Scientist: The target is a bacterial prohead serine protease domain-containing protein: MRDRGRVRKESIGPRAFAFAVGAPEREINLLVGHSFNQPLASRQGGTLTLVDTDDALSFTAQLPPIDEQPSYMRDAVLNVQGGRMRGLSPGFTVPPRDVVPDAEVEIPEPGNPGVAIRLIQAAVLYELSLVTRPAYEDAEVEARALAAGLTLPGRRRLWL

The starting design is a 63-residue minibinder: SAEELAEKMKKSPEFKDFLAMIDKDPEAIKKYMEENGDHTVYYEAFNLTVTDDTITSTVEYDR

A model of the two together, with the target as the first chain:
């Protein structure tokens, strides 16, 4: 939370996306860079399948044949294969406390009480995106953590 | 449990009103995420596999 004056880590708890994943009438997309103009797959369109368990969230996207792929899709495939895009980023909303009281909680990191963890327990998933790792967000979190004398987040998967 | 919470959400009039507000379009979703700190967190994807015609990922939850 850059504008809150605290270093915060975010953790997505097991099955936090259960509402949207378990509501097959709801659309969920796989995108490039959170852009709805660059879709890779659609659940309602039958090209995105999600499997949510207590241990993991998995997905499979079926792309069209290479000669039918729009250019941005071919670029994304090549960038992932070439190691230039390595990140996954969910796009979601967390209901406010007066709507769903336990949707998120703040807990201190064990052994590091100066770092708060935003534990997300229920969120509405709209999309998953292939992304690069944004250097400026890591640097901003690092600068806030160093100023507060805290251990940096972000060297591990969010969902670990 | 998260499954119990999801079932409660399906029955909540307050949650239905929340969904109606943000499901209007992608800009409403984006605006809500920005105003409430629901921002994108960028992570290394593990088990991200891409062939010419499929993309697959499995991400384990932290216990």
């Amino acid at each position: 939370m850059r504008d809150r004056g605290r270093v915060r880590k975010e953790s997505i708890g097991p099955r936090a996306f259960a509402f949207a994943v378990g509501a097959p009438e709801r659309e969920i997309n796989l995108l490039v860079g959170h852009s709805f103009n660059q879709p890779l797959a659609s659940r309602q369109g039958g090209t995105l399948t999600l499997v949510d368990t207590d241990d993991a969230l998995s997905f499979t996207a079926q792309l069209p044949p290479i000669d039918e792929q729009p250019s941005y899709m071919r670029d994304a495939v090549l960038n992932v294969q070439g190691g230039r895009m390595r990140g996954l980023s969910p796009g979601f909303t967390v209901p406010p406390r007066d709507v769903v009281p336990d949707a998120e909680v703040e807990i201190p990191e064990p052994g590091n009480p100066g770092v708060a963890i935003r534990l997300i327990q229920a969120a509405v998933l709209y999309e998953l995106s292939l992304v690069t790792r944004p250097a400026y967000e890591d640097a901003e979190v690092e600068a806030r953590a160093l100023a507060a004398g805290l251990t940096l987040p972000g060297r591990r998967r969010l969902w670990l | 449990s998260a499954e119990e919470l999801a079932e409660k959400m399906k029955k909540s009039p307050e949650f239905k009103d929340f969904l109606a507000m943000i499901d209007k379009d992608p800009e409403a979703i984006k605006k809500y995420m920005e105003e409430n700190g629901d921002h994108t967190v960028y992570y290394e994807a593990f088990n991200l596999t891409v062939t010419d015609d499929t993309i697959t990922s499995t991400v384990e939850y932290d216990r």

Where does it sit?

Colleague: All structures and binding outcomes here are computed predictions, with nothing measured experimentally. The binder's helices cover a largely hydrophobic surface around target Phe19, Pro95, Val124 and Tyr126. Its first strand runs beside target Ser89, and its second pairs backbone to backbone with target Leu57, Phe59 and Ala61.

Scientist: Taking that as the working design, what does Leu5Lys + Lys10Leu + Tyr32Trp do in the helices?

Colleague: It ranks worse. Leu5 rests against target Val100 and Ala122, whereas lysine only grazes target Gln121. Trp32 loses the tyrosine's contacts with target Thr93 and Val94, while position 10 still meets target Phe19. Either loss could be responsible.

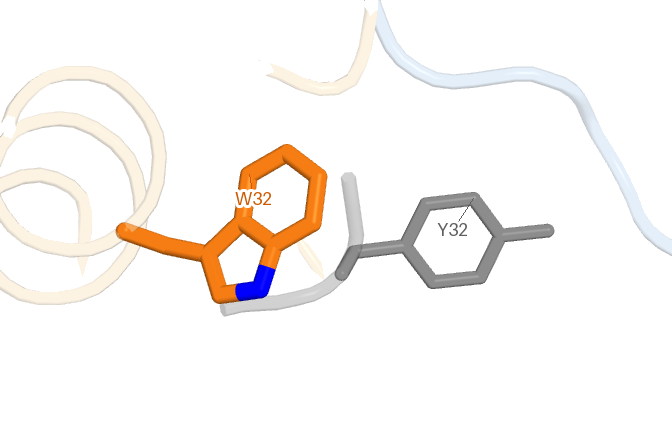
Tyr32Trp is shown with the old side chain gray and the new one orange; target residues, blue in other close-ups, are too distant to draw. Dashes in these pictures mark polar contacts in a single prediction; the discussion ignores those that don't recur across predictions.

Scientist: And His39Tyr + Arg63Asn, in a loop and at the tail?

Colleague: The ranking is about the same. Neither position holds the target firmly before or after, so the starting design stays.

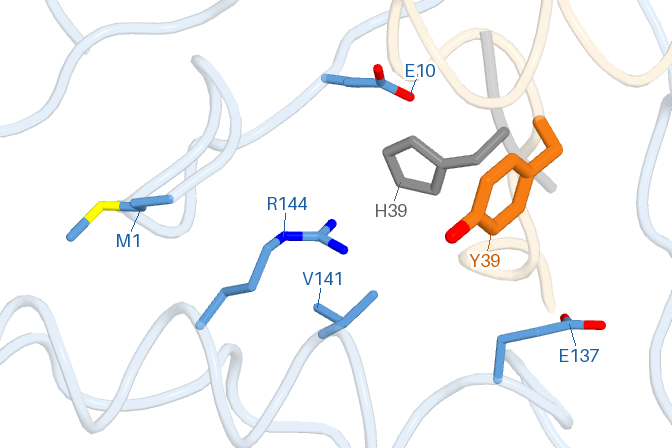
His39Tyr is shown with target Glu10, Glu137 and Arg144.

Scientist: What about His39Met + Val41Tyr + Thr58Ser?

Colleague: This comes out ahead in the prediction and becomes the working design. Met39 settles against target His34, where histidine had only glancing contacts. On the strands, Tyr41 still touches target Glu10, and binder Ser58 keeps the hydrogen bond to target Ser58. The flexible methionine's new packing may help, but no change is isolated.

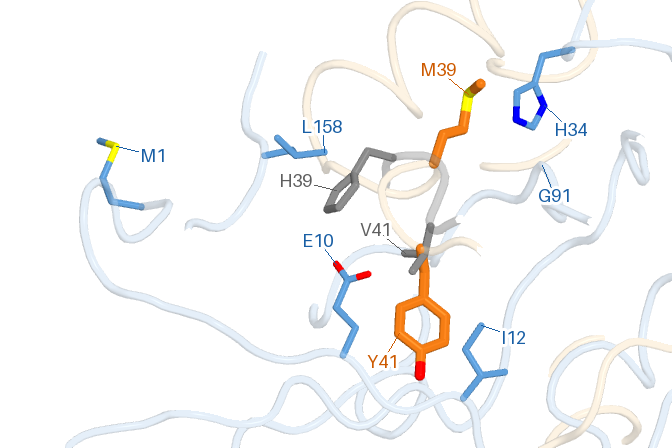
Val41Tyr and His39Met are shown with target Glu10, Ile12 and His34.

Scientist: How does Val50Tyr fare, in the loop between the strands?

Colleague: It is about level by the score. Tyrosine keeps target Val77 and Gln81, trades Val80 for Leu63, and hydrogen-bonds to Gln69. Binder Asp52 loses its own bond to that glutamine, perhaps cancelling the gain. Valine stays.

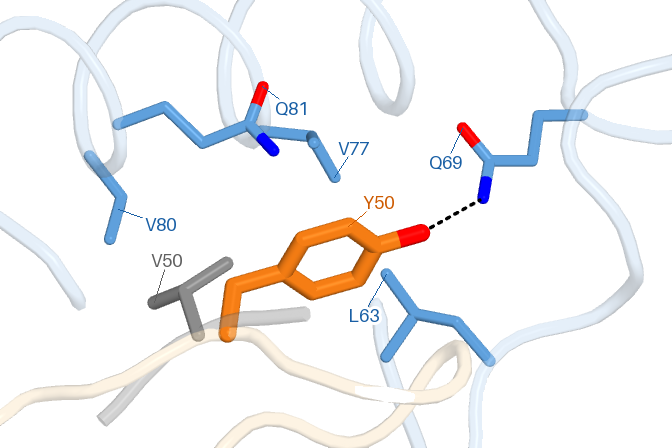
Val50Tyr is shown with target Leu63, Gln69, Val77 and Gln81.

Scientist: And Glu35Tyr, in the third helix?

Colleague: Predicted affinity is essentially unchanged, and glutamate stays. Neither side chain makes lasting contact with the target.

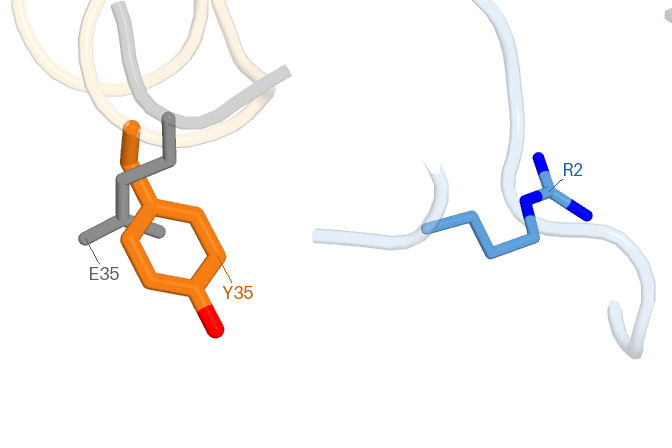
Glu35Tyr is shown with target Arg2.

Scientist: What happens with Asp38Ile, in the following loop?

Colleague: It roughly ties and is set aside. Aspartate forms a salt bridge with target Arg118 and a hydrogen bond to the backbone of target Val94. Isoleucine instead leans on target Phe92, apparently an even trade of polar for hydrophobic contact.

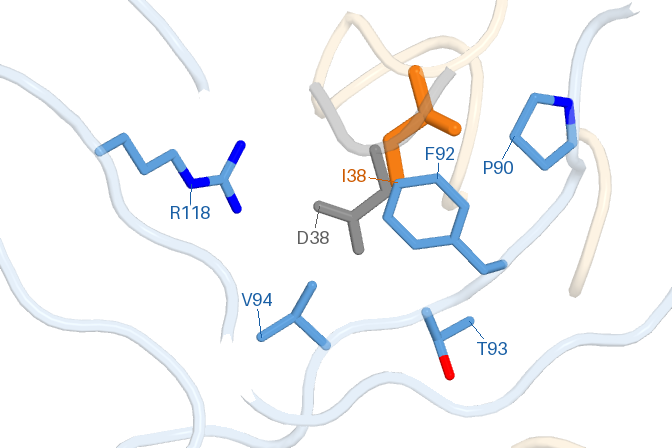
Asp38Ile is shown with target Phe92, Val94 and Arg118.

Scientist: And Tyr41Glu + Thr54Lys + Ser57Ala, across both strands?

Colleague: The ranking hardly moves, so none is kept. Glu41 still touches target Glu10 despite their like charges, and Lys54 reaches target Thr60. Ala57 preserves the backbone bond to target Phe59, which needs no serine hydroxyl.

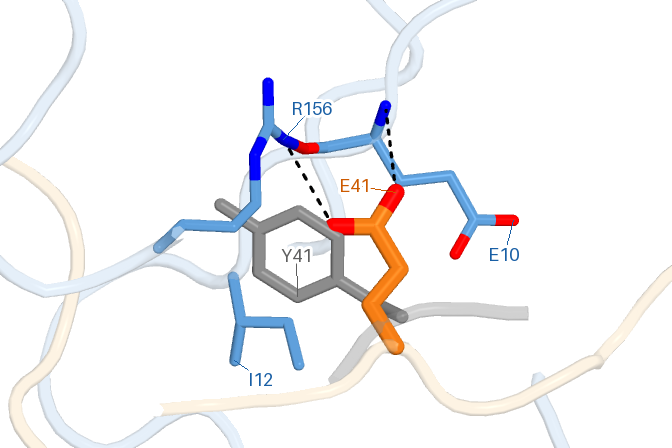
Tyr41Glu is shown with target Glu10, Ile12 and Arg156.

Scientist: What about Tyr42Trp + Ser57Tyr?

Colleague: That design is inferior by the score. On the first strand, Trp42 keeps target Pro134 but exchanges Ser89 and Val131 for Arg133. Tyr57 adds target Leu88, while binder Ile55 loses target Phe59. The larger rings may disturb the strands' fit, though either could be at fault.

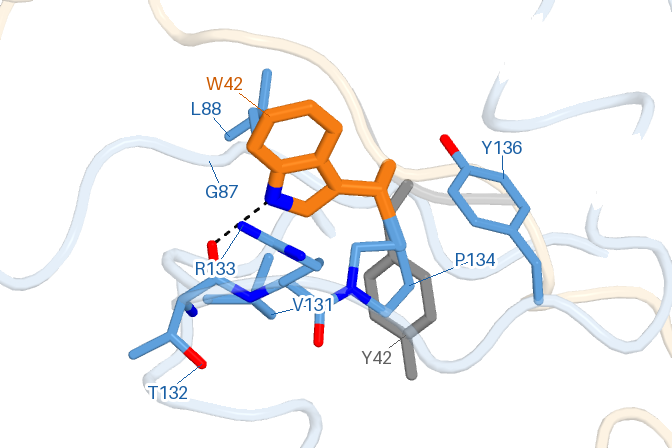
Tyr42Trp is shown with target Val131, Arg133 and Pro134.

Scientist: And Ile55Asn + Val59Phe, on the second strand?

Colleague: Predicted affinity is lower. Ile55 nestles among target Leu30, Phe59 and Leu63 and pairs with the backbone of target Ala61; asparagine gives all that up. The binder shifts, and its new Phe59 takes over the Ala61 pairing. This suggests that the patch favors a hydrophobic occupant over a polar amide.

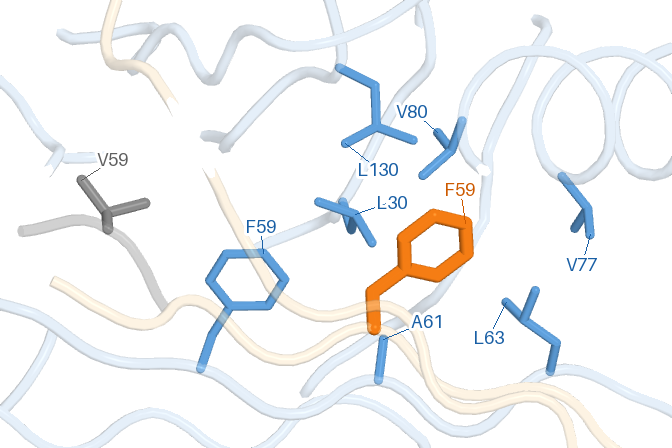
Val59Phe is shown with target Phe59, Ala61, Leu63 and Val77.

Scientist: How does Glu35Lys + Tyr41Asp compare?

Colleague: It comes out about even and is not kept. Position 35 remains off the interface. Asp41 loses the ring's contact with target Glu10 but makes a backbone hydrogen bond to target Ser89. Position 41 seems tolerant in this design.

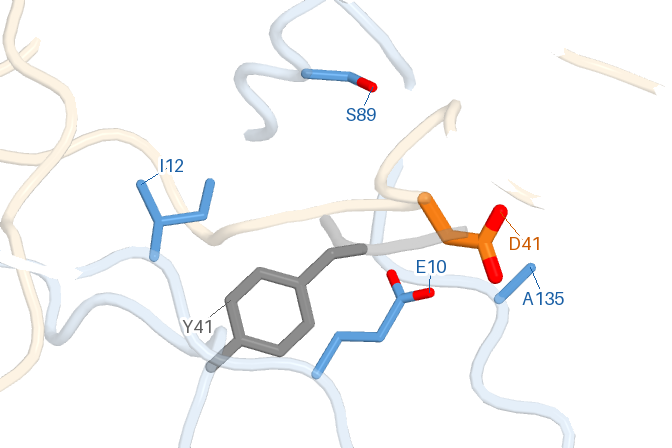
Tyr41Asp is shown with target Glu10, Ile12 and Ser89.

Scientist: And Phe18Leu + Tyr41Phe?

Colleague: It ranks far worse. In the second helix, Phe18 covers target Pro95, Pro96 and Val99; leucine reaches only target Thr93 and Pro95. Phe41 actually adds contacts with target Ile12, Phe92 and Ile120. Aromatic rings stack well on prolines, and position 41 tolerates other changes, so Phe18Leu is the likelier cause, though it is not isolated.

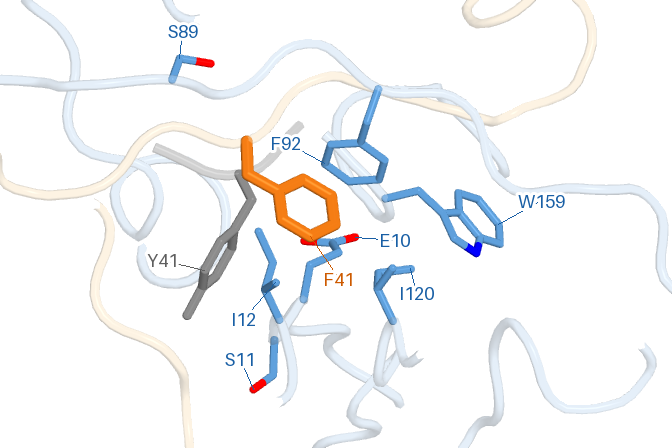
Tyr41Phe is shown with target Glu10, Ile12, Phe92 and Ile120.

Scientist: What does Thr40Ile + Ser57Gly do?

Colleague: By the score, very little, so neither is kept. On the first strand, Thr40 only brushes target Glu10, and isoleucine is similarly loose near target His34. Gly57 loses the packing against target Phe59 but retains the backbone bond.

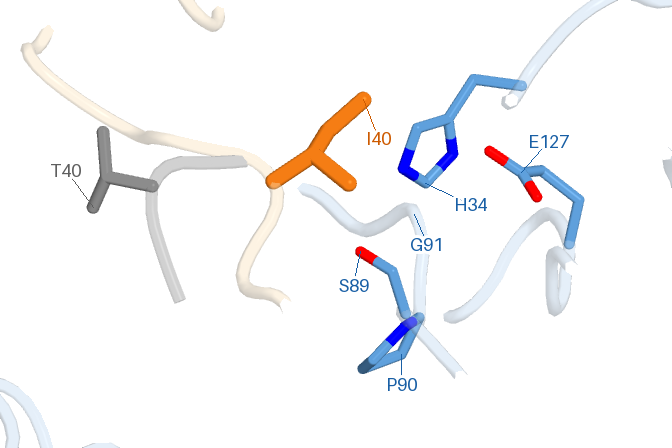
Thr40Ile is shown with target His34, Ser89 and Pro90.

Scientist: And Thr51Gly + Tyr61Lys?

Colleague: It comes out behind in the prediction. Loop position 51 is marginal either way. Tyr61, just past the second strand, lies against target Ile12 through Arg15 and Phe17, and hydrogen-bonds to target Asp52 and Asp55. Lysine loses all this and sits near the like charge of target Arg157.

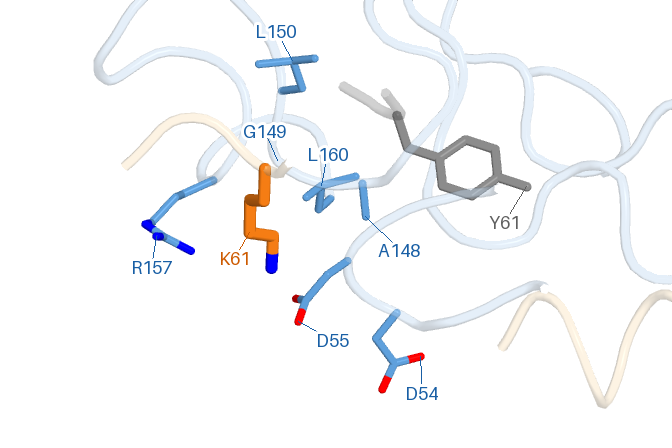
Tyr61Lys is shown with target Asp54, Asp55 and Arg157.

Scientist: What about Tyr61Asp alone?

Colleague: It also ranks worse. Aspartate finds no stable contact, and this single change shows that the tyrosine matters. Neither charge appears to substitute for a ring that both packs and hydrogen-bonds.

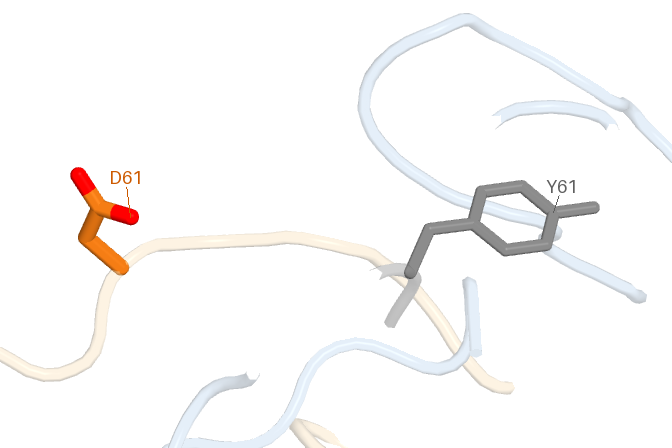
Tyr61Asp is shown with no target residue near enough to draw.

Scientist: And Asp38Gly + Tyr43Asp, on either side of the first strand?

Colleague: This is superior by the score and becomes the working design. Gly38 gives up the salt bridge with target Arg118 and pairs with the backbone of target Phe92. Asp43 keeps the backbone bond to target Leu88 but leaves target Ile12 and Pro90 for Arg155 and Arg156. Glycine's flexibility may ease pairing, and aspartate may suit its positive neighbors; their shares cannot be separated.

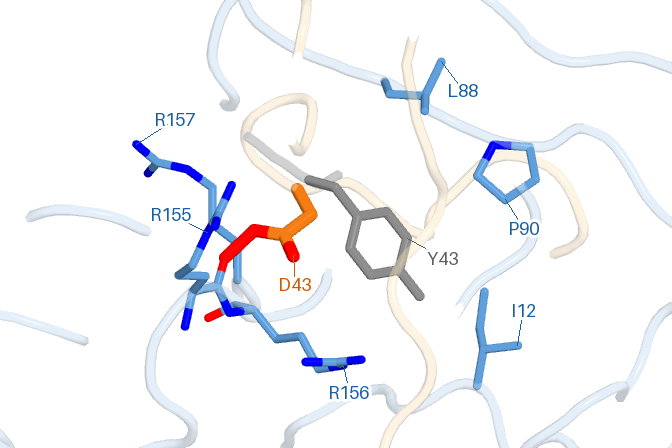
Tyr43Asp is shown with target Leu88, Arg155 and Arg156.

Scientist: How does Met9Arg + Phe15Tyr + Met39Gln fare?

Colleague: Predicted affinity is far lower. In the first helix, Arg9 keeps target Val100 but loses the methionine's contact with target Phe19. Tyr15 retains the phenylalanine's partners, and Gln39 still meets target His34. Placing a charge and a hydroxyl in a hydrophobic patch may be costly, but the contacts alone do not explain so large a drop.

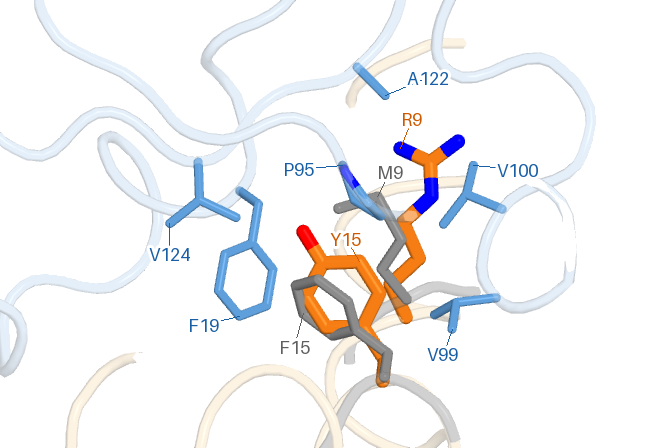
Phe15Tyr and Met9Arg are shown with target Phe19, Pro95, Val100 and Val124.

Scientist: And Thr40Ile by itself?

Colleague: It ranks better and is carried forward. Threonine hydrogen-bonds to target Glu10; isoleucine tucks against target Glu10, Ile12 and Phe92, with a backbone bond to Ser89. The strand appears to slip by one residue, moving binder Tyr41 toward target His34. Earlier, alongside Ser57Gly, this change made no difference, so its benefit may depend on Gly38 and Asp43, or may have been masked by Gly57.

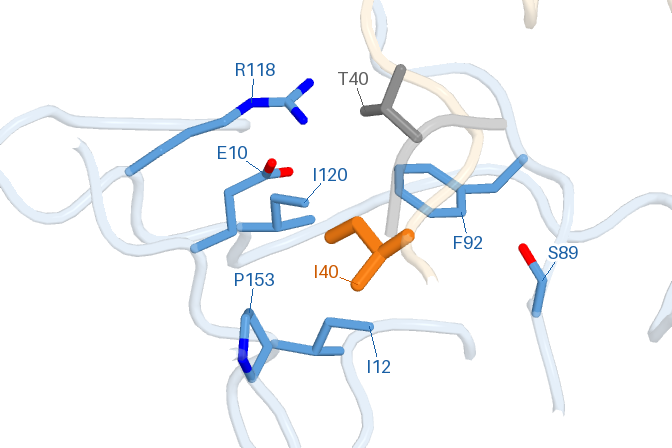
Thr40Ile is shown with target Glu10, Ile12, Ser89 and Phe92.

Scientist: Which design is best overall?

Colleague: That one, carrying Asp38Gly + His39Met + Thr40Ile + Val41Tyr + Tyr43Asp + Thr58Ser. It ranks far better than the start, and its interface is predicted with confidence.

Its sequence is: SAEELAEKMKKSPEFKDFLAMIDKDPEAIKKYMEENGGMIYYDEAFNLTVTDDTITSSVEYDR

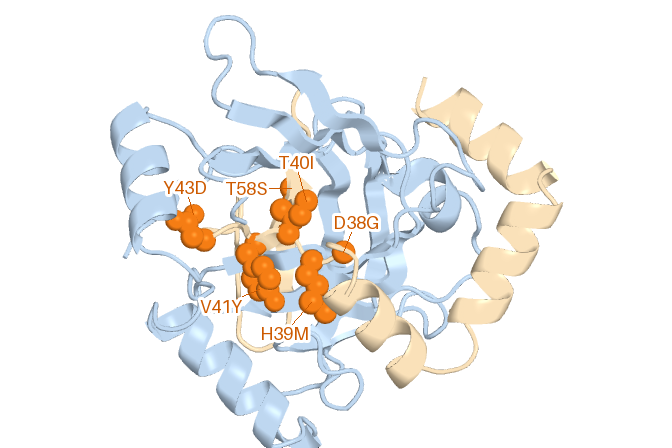
The whole final complex shows the target in pale blue, the binder in pale orange, and side chains that differ from the start as orange spheres.

Scientist: So what does this target want from a binder?

Colleague: The predictions favor a hydrophobic helical face, with binder Met9 and Phe15 against target Phe19 and an aromatic ring at binder position 18 over target Pro95 and Pro96. They also favor backbone pairing along both strands, supported by hydrophobic binder Ile55 against target Leu30 and Leu63, and by binder Tyr61, which both packs and hydrogen-bonds. With glycine at binder position 38 and aspartate at 43, they prefer isoleucine to threonine at 40, against target Ile12 and Phe92.

They disfavor charged replacements for binder Tyr61. Less certainly, because the changes come in groups, they disfavor polar or charged residues at binder positions 5, 9 and 55, losing the ring at 18, and bulkier rings at 32, 42 or 57. Changes at binder position 35, away from the interface, offer little.